# Reshaping a nanobody against a rhodanese-like domain

The starting design was a 125-residue nanobody (VHH) that found no reliable placement on its target, a rhodanese-like domain-containing protein from a Saprospiraceae bacterium. None of these binders was made or tested, and all structures and binding effects are computed predictions.

Target sequence: MDSTCVIPRWQLLKQDLINLDADAFLQAVEQHKNAVLLDVRTKQEFDSGSLPGAKHLNYFSYSFLDELEQLDRSRTYFLFCRTGRRSVRAGILMKNWGFQKLVHLDGGLTALPKSLADL

Starting nanobody: DVQLVESGGGLVQPGGSLRLSCAASGRTFSIYAMGWFRQAPGKEREFVVAIYGDFVLGDAVSLEGRFTISRDNAKNTVYLQINSLRPEDTAVYYCASGPSSIGGRAFRPENIDYWGQGTLVTVSS

Predicted structure:
Amino acid sequence: MDSTCVIPRWQLLKQDLINLDADAFLQAVEQHKNAVLLDVRTKQEFDSGSLPGAKHLNYFSYSFLDELEQLDRSRTYFLFCRTGRRSVRAGILMKNWGFQKLVHLDGGLTALPKSLADL
Amino acid sequence: DVQLVESGGGLVQPGGSLRLSCAASGRTFSIYAMGWFRQAPGKEREFVVAIYGDFVLGDAVSLEGRFTISRDNAKNTVYLQINSLRPEDTAVYYCASGPSSIGGRAFRPENIDYWGQGTLVTVSS
């Protein structure tokens, strides 16, 4: 009986990324004006509201990889979704494709302060 | 299992510069993130800047010209270059390394596995 053996795969993969909690993530976004803030949720989720200045790239889209190929791999990308699962998987794909500076919002939008968590 | 040793502190005139060093020794394969905190007299210890691999995080003032972090991975050493020193920069500067696990967790005291002893920087007024 070892409950620690049941760790979701995406949480193991998360350890290969730079993960910032909400406060550190928002501070880093403010400090890195040339970075891309990337919302990997569905279009419906994005249209109901996102972080200011976010670019949308739906992780579940059949065209996700093709769209990813068009991005500048040298830029810094701040990745988020609702809980972090999709953005971790997207970040690992991006890392494997040569993206150099990837920062993940740990816990996703649900980890943000209450005034922003209504998204 | 990891020891952090700061050096480079001292007394300096306003407008001067200092370069602080933090050398890590021991089981250094577990060190991914390193950074600096400082504690002015009578104040709480505050985060200054950190480096996660090659990604730098710090407050806007620290990044905009007076405080520059760098690292030499071959020596397991990070540096803090402090330019245009002001009396309000007077503090004990502490080196810190992130959790032993892989990843870039926020640089907060509860996430720090190892602290250095501190090096005093005094800027004359």

Residues are numbered sequentially along each chain, without an antibody numbering scheme. Each variant was built on the current lead, the best design up to that point, and compared with it. All substitutions are in the binder.

## 1. G58→T/R105→G

With G58→T/R105→G, the binder was predicted to bind worse than the starting design. The substitutions put a branched side chain into CDR2 and removed a positive charge from CDR3. Neither design settled on the target, so no contact could explain the difference.

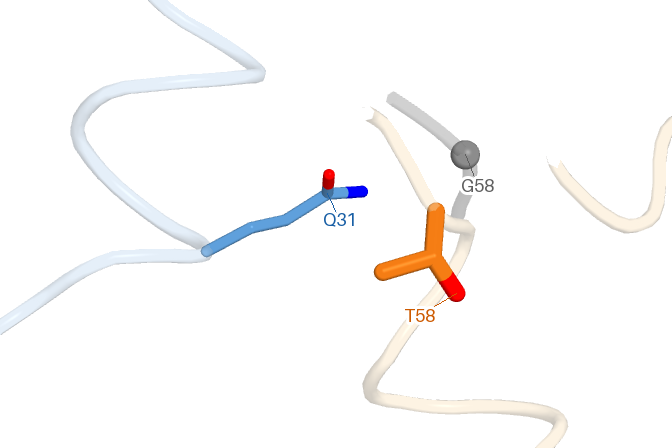
G58→T near target Q31, with the old side chain in gray, the new one in orange and target residues in blue. Throughout, dashed lines are the polar contacts of just the one model drawn; the discussion ignores those that don't recur across predictions.

## 2. L57→F/G58→N

Variant L57→F/G58→N behaved as a poorer binder in the prediction. An aromatic ring and a polar amide, side by side in CDR2, left the placement uncertain.

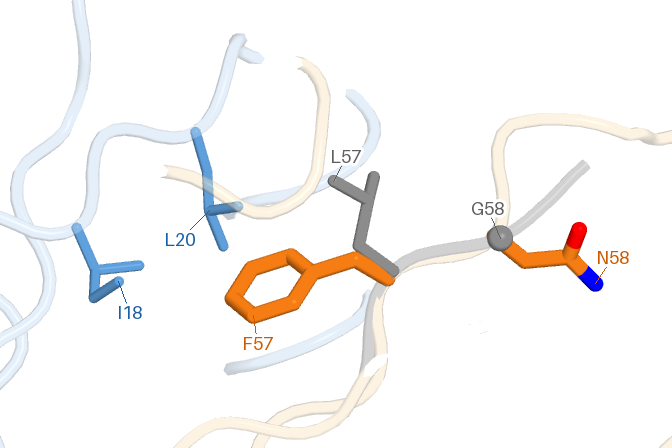
L57→F/G58→N with target I18 and L20, the old binder overlaid on the new pose.

## 3. V56→H/G104→R

For V56→H/G104→R, the result was a loss of predicted binding. CDR2 became more polar, and CDR3 traded a flexible glycine for a long, charged side chain. No dependable interface emerged.

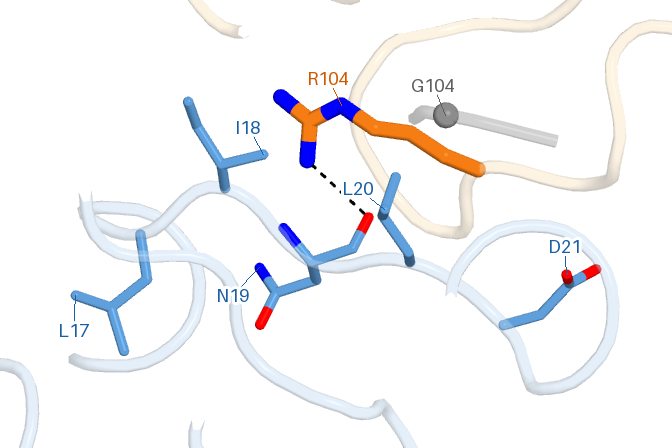
G104→R with target residues L17 through D21, the old binder overlaid on the new pose.

## 4. D59→K/G104→V

As for D59→K/G104→V, modelled binding ended up weaker. Reversing a charge in CDR2 while restricting the CDR3 backbone with valine gave no defined pose.

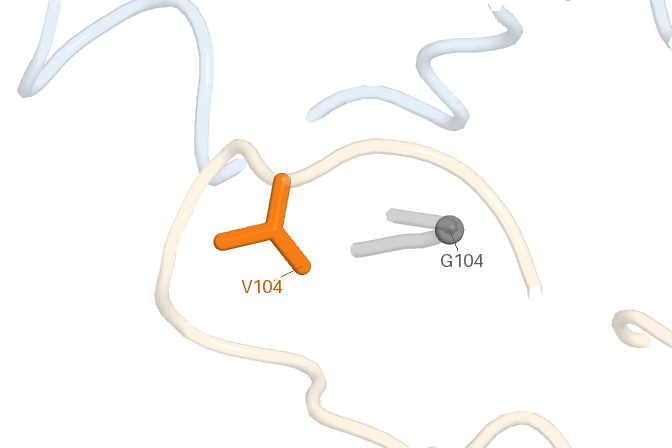
G104→V, with the old binder overlaid on the new pose and no target residue close enough to draw.

## 5. D59→I/A106→Y

Variant D59→I/A106→Y was predicted to be a compromised binder. Isoleucine in CDR2 and tyrosine in CDR3 both offered more surface to bury, yet the nanobody still lacked a credible position.

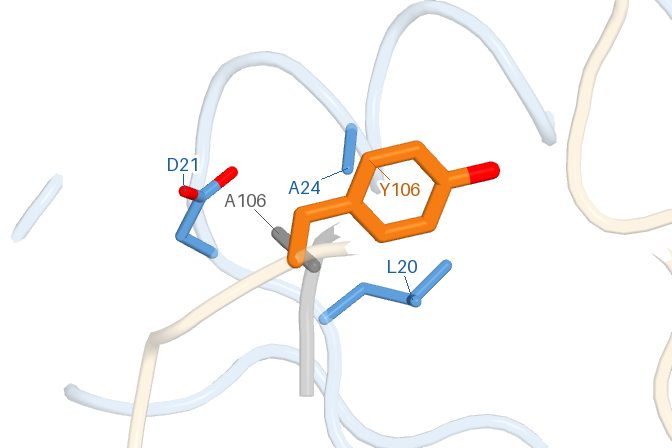
A106→Y near target L20, D21 and A24.

## 6. G58→E/R108→A

When G58→E/R108→A was examined, computed binding fell below that of the current lead. An acid added to CDR2 and an arginine removed from CDR3 made the binder more negative, and its placement remained unresolved.

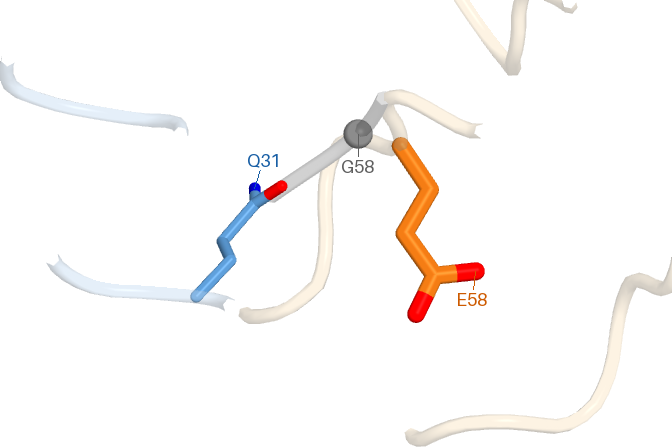
G58→E near target Q31.

## 7. Y52→L/R105→Y

With Y52→L/R105→Y, the binder was expected to bind less well. CDR2 lost an aromatic ring, and CDR3 gained one in place of a charge. Again, there were no trustworthy contacts to interpret.

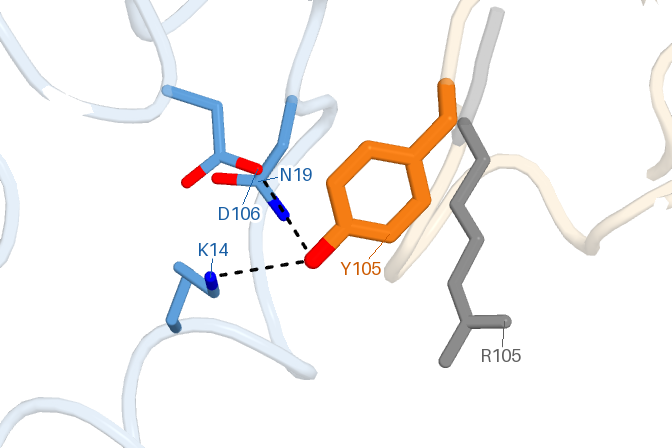
R105→Y near target K14, N19 and D106.

## 8. I102→S/R108→M

Variant I102→S/R108→M behaved as a weaker binder in the model. CDR3 gave up a hydrophobic side chain at one position and a charge at another, without finding a stable placement. The starting design remained the current lead.

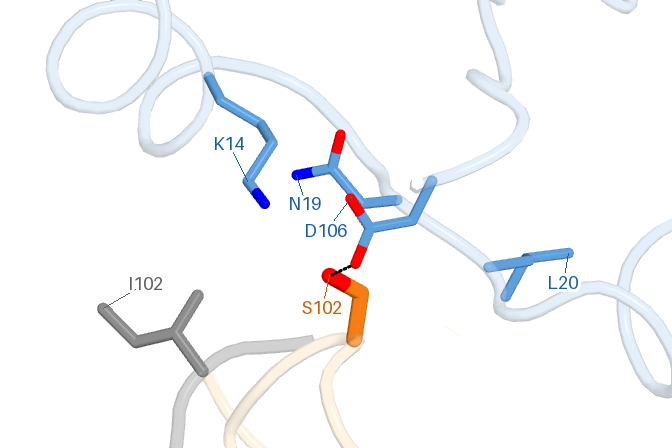
I102→S with target K14, N19, L20 and D106, the old binder overlaid on the new pose.

## 9. L57→P/G58→F

For L57→P/G58→F, the result was a large gain in predicted binding, and the variant became the current lead. The nanobody now had a defined pose. In CDR2, F58 lay against target L20 and the helical residues A24, Q27 and A28, while the backbone of P57 formed a hydrogen bond to target H32.

Alanines leave room on a helix surface for a broad ring, and a nearby leucine adds hydrophobic contact. Phenylalanine could plausibly cover this patch as glycine, or the polar residues tried earlier, could not. Proline may have helped by stiffening the loop. Because the substitutions arrived together, their contributions could not be separated.

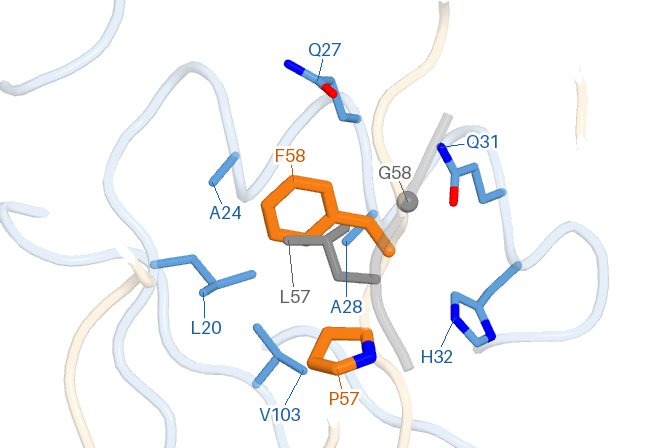
L57→P/G58→F with target L20, A24, Q27, A28, Q31, H32 and V103.

## 10. S101→T/I102→R

As for S101→T/I102→R, predicted binding improved, and both CDR3 substitutions were carried into the new current lead. T101 only grazed target Q15, as serine had. I102 had made slight contact with target D16 and K95, whereas R102 formed a backbone hydrogen bond to K95.

There were apparent costs. The arginine placed its positive charge near that of K95, and binder A106 lost its backbone hydrogen bond with target N19 and its packing against L20. The new bond may have outweighed these, but the contacts did not fully explain the gain or assign it to either substitution.

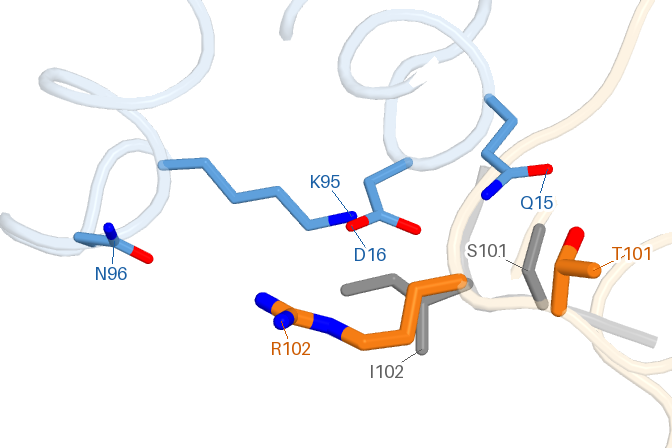
S101→T/I102→R near target Q15, D16, K95 and N96.

## 11. R102→P/A106→L

Variant R102→P/A106→L was predicted to be a severely compromised binder. P102 lost the bond to target K95 and only brushed Q15 and D16. A106 had sat lightly against target N19, L20, D21 and A24, but the larger leucine kept no lasting contact.

Binder G104 also lost its backbone hydrogen bonds with target L17 and N19. This suggested that a rigid proline, a bulky leucine or both had disturbed the fit of CDR3 along the target loop.

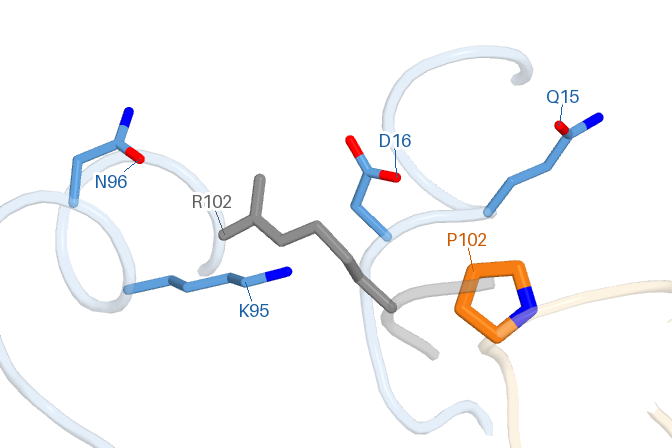
R102→P near target Q15, D16, K95 and N96.

## 12. V56→I/R102→P

When V56→I/R102→P was examined, modelled binding was weaker than in the current lead. In CDR2, I56 preserved valine's backbone hydrogen bond to target H32. P102 rested against target D16 but again lacked the bond to K95, a plausible source of the loss.

The decline was smaller than in variant 11, which shared the proline. That hinted at an additional cost from A106→L, although neither variant isolated it.

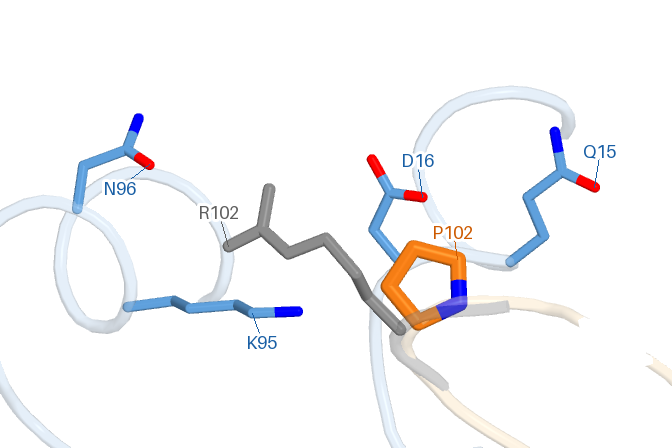
R102→P beside target Q15, D16, K95 and N96.

## 13. T101→S/A106→L

With T101→S/A106→L, the binder was predicted to bind far worse. Restoring serine removed the slight contact with target Q15, and L106 again failed to keep the light contacts of alanine.

Such small contact changes did not explain so large a loss. Still, both variants containing L106 fared very poorly, consistent with a need for a small side chain where CDR3 passed close to the target.

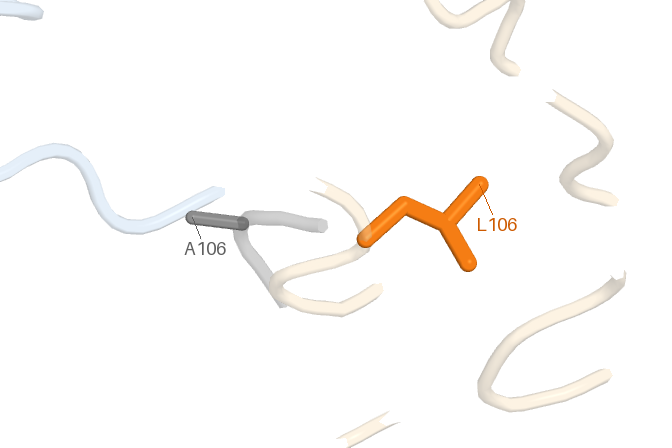
A106→L, with the old binder overlaid on the new pose and no target residue close enough to draw.

## 14. V56→M/R108→H

Variant V56→M/R108→H behaved as a much poorer binder in the prediction. M56 nestled against target A28, H32, F78 and V103, but valine's backbone bond to H32 was gone. In CDR3, R108 had formed a salt bridge with target D21, whereas the shorter, mostly neutral histidine made no persistent contact.

The binder also shifted. Its F55 left target H32, R102 lost its bond to K95, and G104 lost its backbone bond with L17. The methionine's new packing apparently could not make up for these losses.

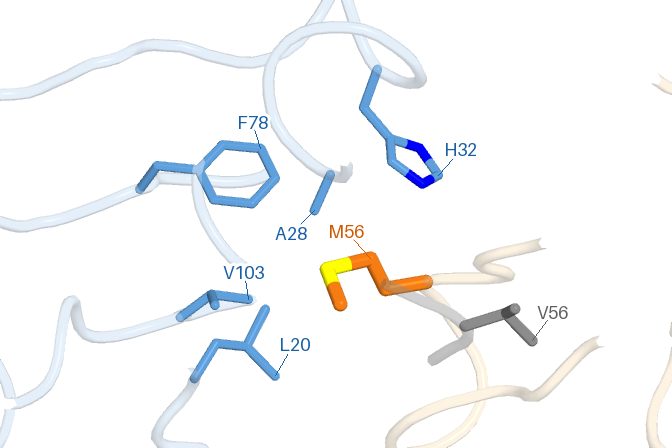
V56→M among target L20, A28, H32, F78 and V103.

## 15. Y52→I/R102→Y

For Y52→I/R102→Y, the result was a large loss of computed binding. In CDR2, I52 still packed against target I18, as tyrosine had. Y102 lost the bond to target K95 and found no steady partner.

The nanobody moved, bringing its P57 against target L20, F58 against Q31 and F107 against A24. Meanwhile, F55 left target T76 and K101, and F58 left L20. Pulling these rings from their former seats probably cost more than the new contacts returned, though either substitution could have caused the move.

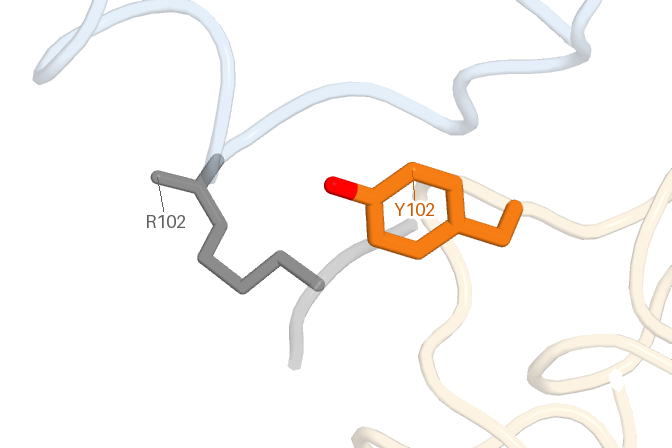
R102→Y, with the old binder overlaid on the new pose and no target residue close enough to draw.

## 16. P57→L/F58→L

As for P57→L/F58→L, predicted binding ended up much weaker. L57 lost proline's backbone bond to target H32 and packed against L20 and A28, part of the patch that F58 had covered. L58 instead lay against target Q31 and made backbone hydrogen bonds to Q27 and Q31.

As the pose shifted, binder F55 reached target F78 and binder L63 reached Q31, but F55 left I18, T76 and K101. Hydrophobic character alone thus seemed insufficient. The shapes of proline and phenylalanine probably held CDR2 in register.

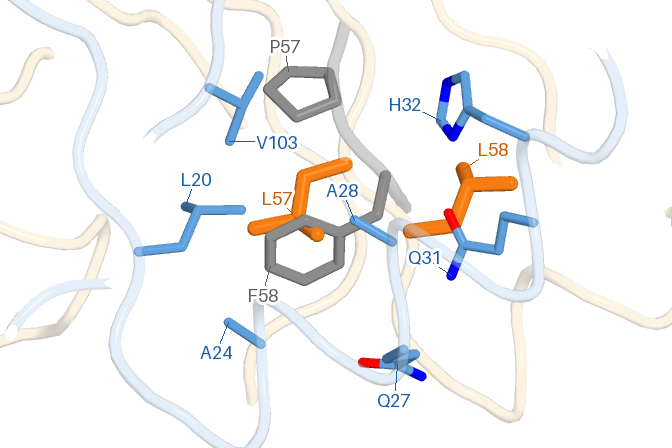
P57→L/F58→L with target L20, A24, Q27, A28, Q31, H32 and V103.

## 17. T101→Q/R108→H

Variant T101→Q/R108→H was modelled as a far weaker binder. Q101 lost threonine's faint contact with target Q15. H108 reached target D21 this time, but with a hydrogen bond in place of the salt bridge.

Both histidine variants lost that charge pair and fared very poorly, suggesting that arginine's reach and charge mattered here. Each, however, carried a second substitution.

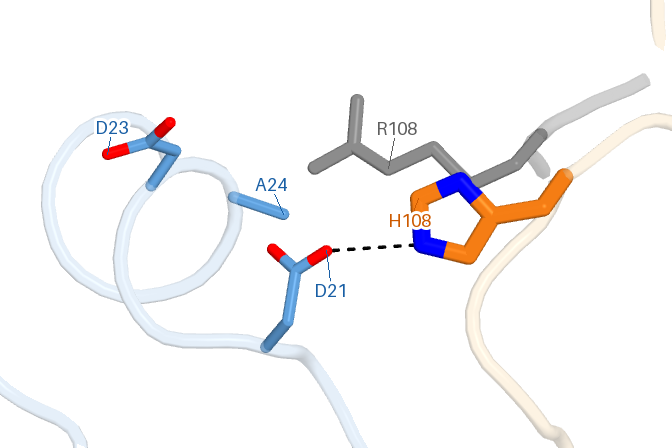
R108→H near target D21, D23 and A24.

## 18. D59→Q/G104→L

When D59→Q/G104→L was examined, predicted binding fell far below that of the current lead, and the nanobody no longer had a reliable pose. D59 had hydrogen-bonded to target Q31 through both backbone and side chain. G104 had paired its backbone with those of target L17 and N19.

Glycine allows close approach and unusual backbone angles, so leucine may have obstructed this pairing. The longer, neutral glutamine may also have fitted Q31 less well.

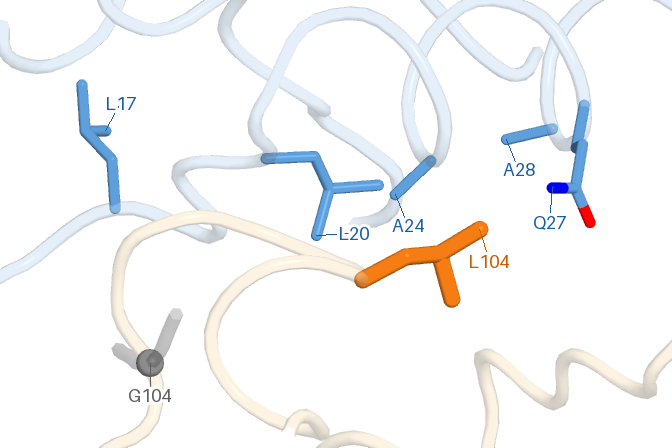
G104→L with target L17, L20, A24, Q27 and A28, the variant overlaid on the earlier design's pose.

## The final design and what the target wants

The best design was variant 10, which carried L57→P/G58→F/S101→T/I102→R. It was predicted to bind far better than the starting nanobody, with a confidently modelled interface.

Final sequence: DVQLVESGGGLVQPGGSLRLSCAASGRTFSIYAMGWFRQAPGKEREFVVAIYGDFVPFDAVSLEGRFTISRDNAKNTVYLQINSLRPEDTAVYYCASGPSTRGGRAFRPENIDYWGQGTLVTVSS

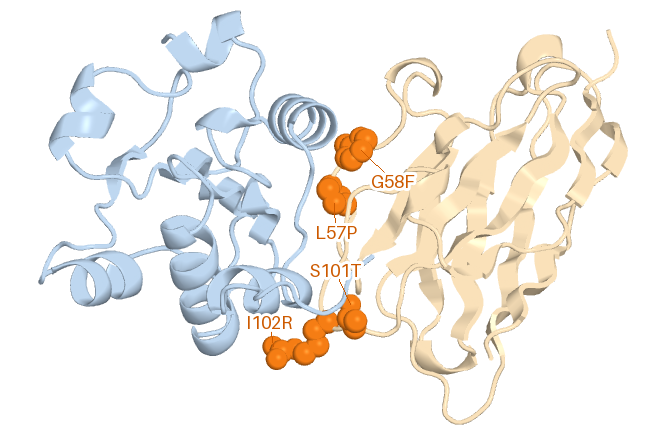
The final complex, with the target in pale blue, the binder in pale orange and side chains that differ from the start as orange spheres.

The predictions favor a CDR2 that presents aromatic rings from a well-defined backbone. Binder F58 covered target L20, A24, Q27 and A28, F55 lay against I18, H32, T76, K101 and V103, and Y52 added packing on I18. A compact valine at binder position 56 and proline at 57 supported backbone bonds to target H32, while a short, polar aspartate at 59 engaged Q31.

In CDR3, they favor glycine at 104 for backbone pairing with target L17 and N19, a small residue at 106, and arginine at 108 to pair with target D21. Arginine at 102, alongside threonine at 101, was preferred despite the nearby positive charge of target K95, possibly because it allowed the backbone hydrogen bond.

The predictions disfavor bulk at binder positions 104 and 106, proline or tyrosine at 102, histidine at 108, leucines at 57 and 58, and new packing that displaces the aromatic rings. Since every variant changed two residues, these preferences remain inferences about the individual positions.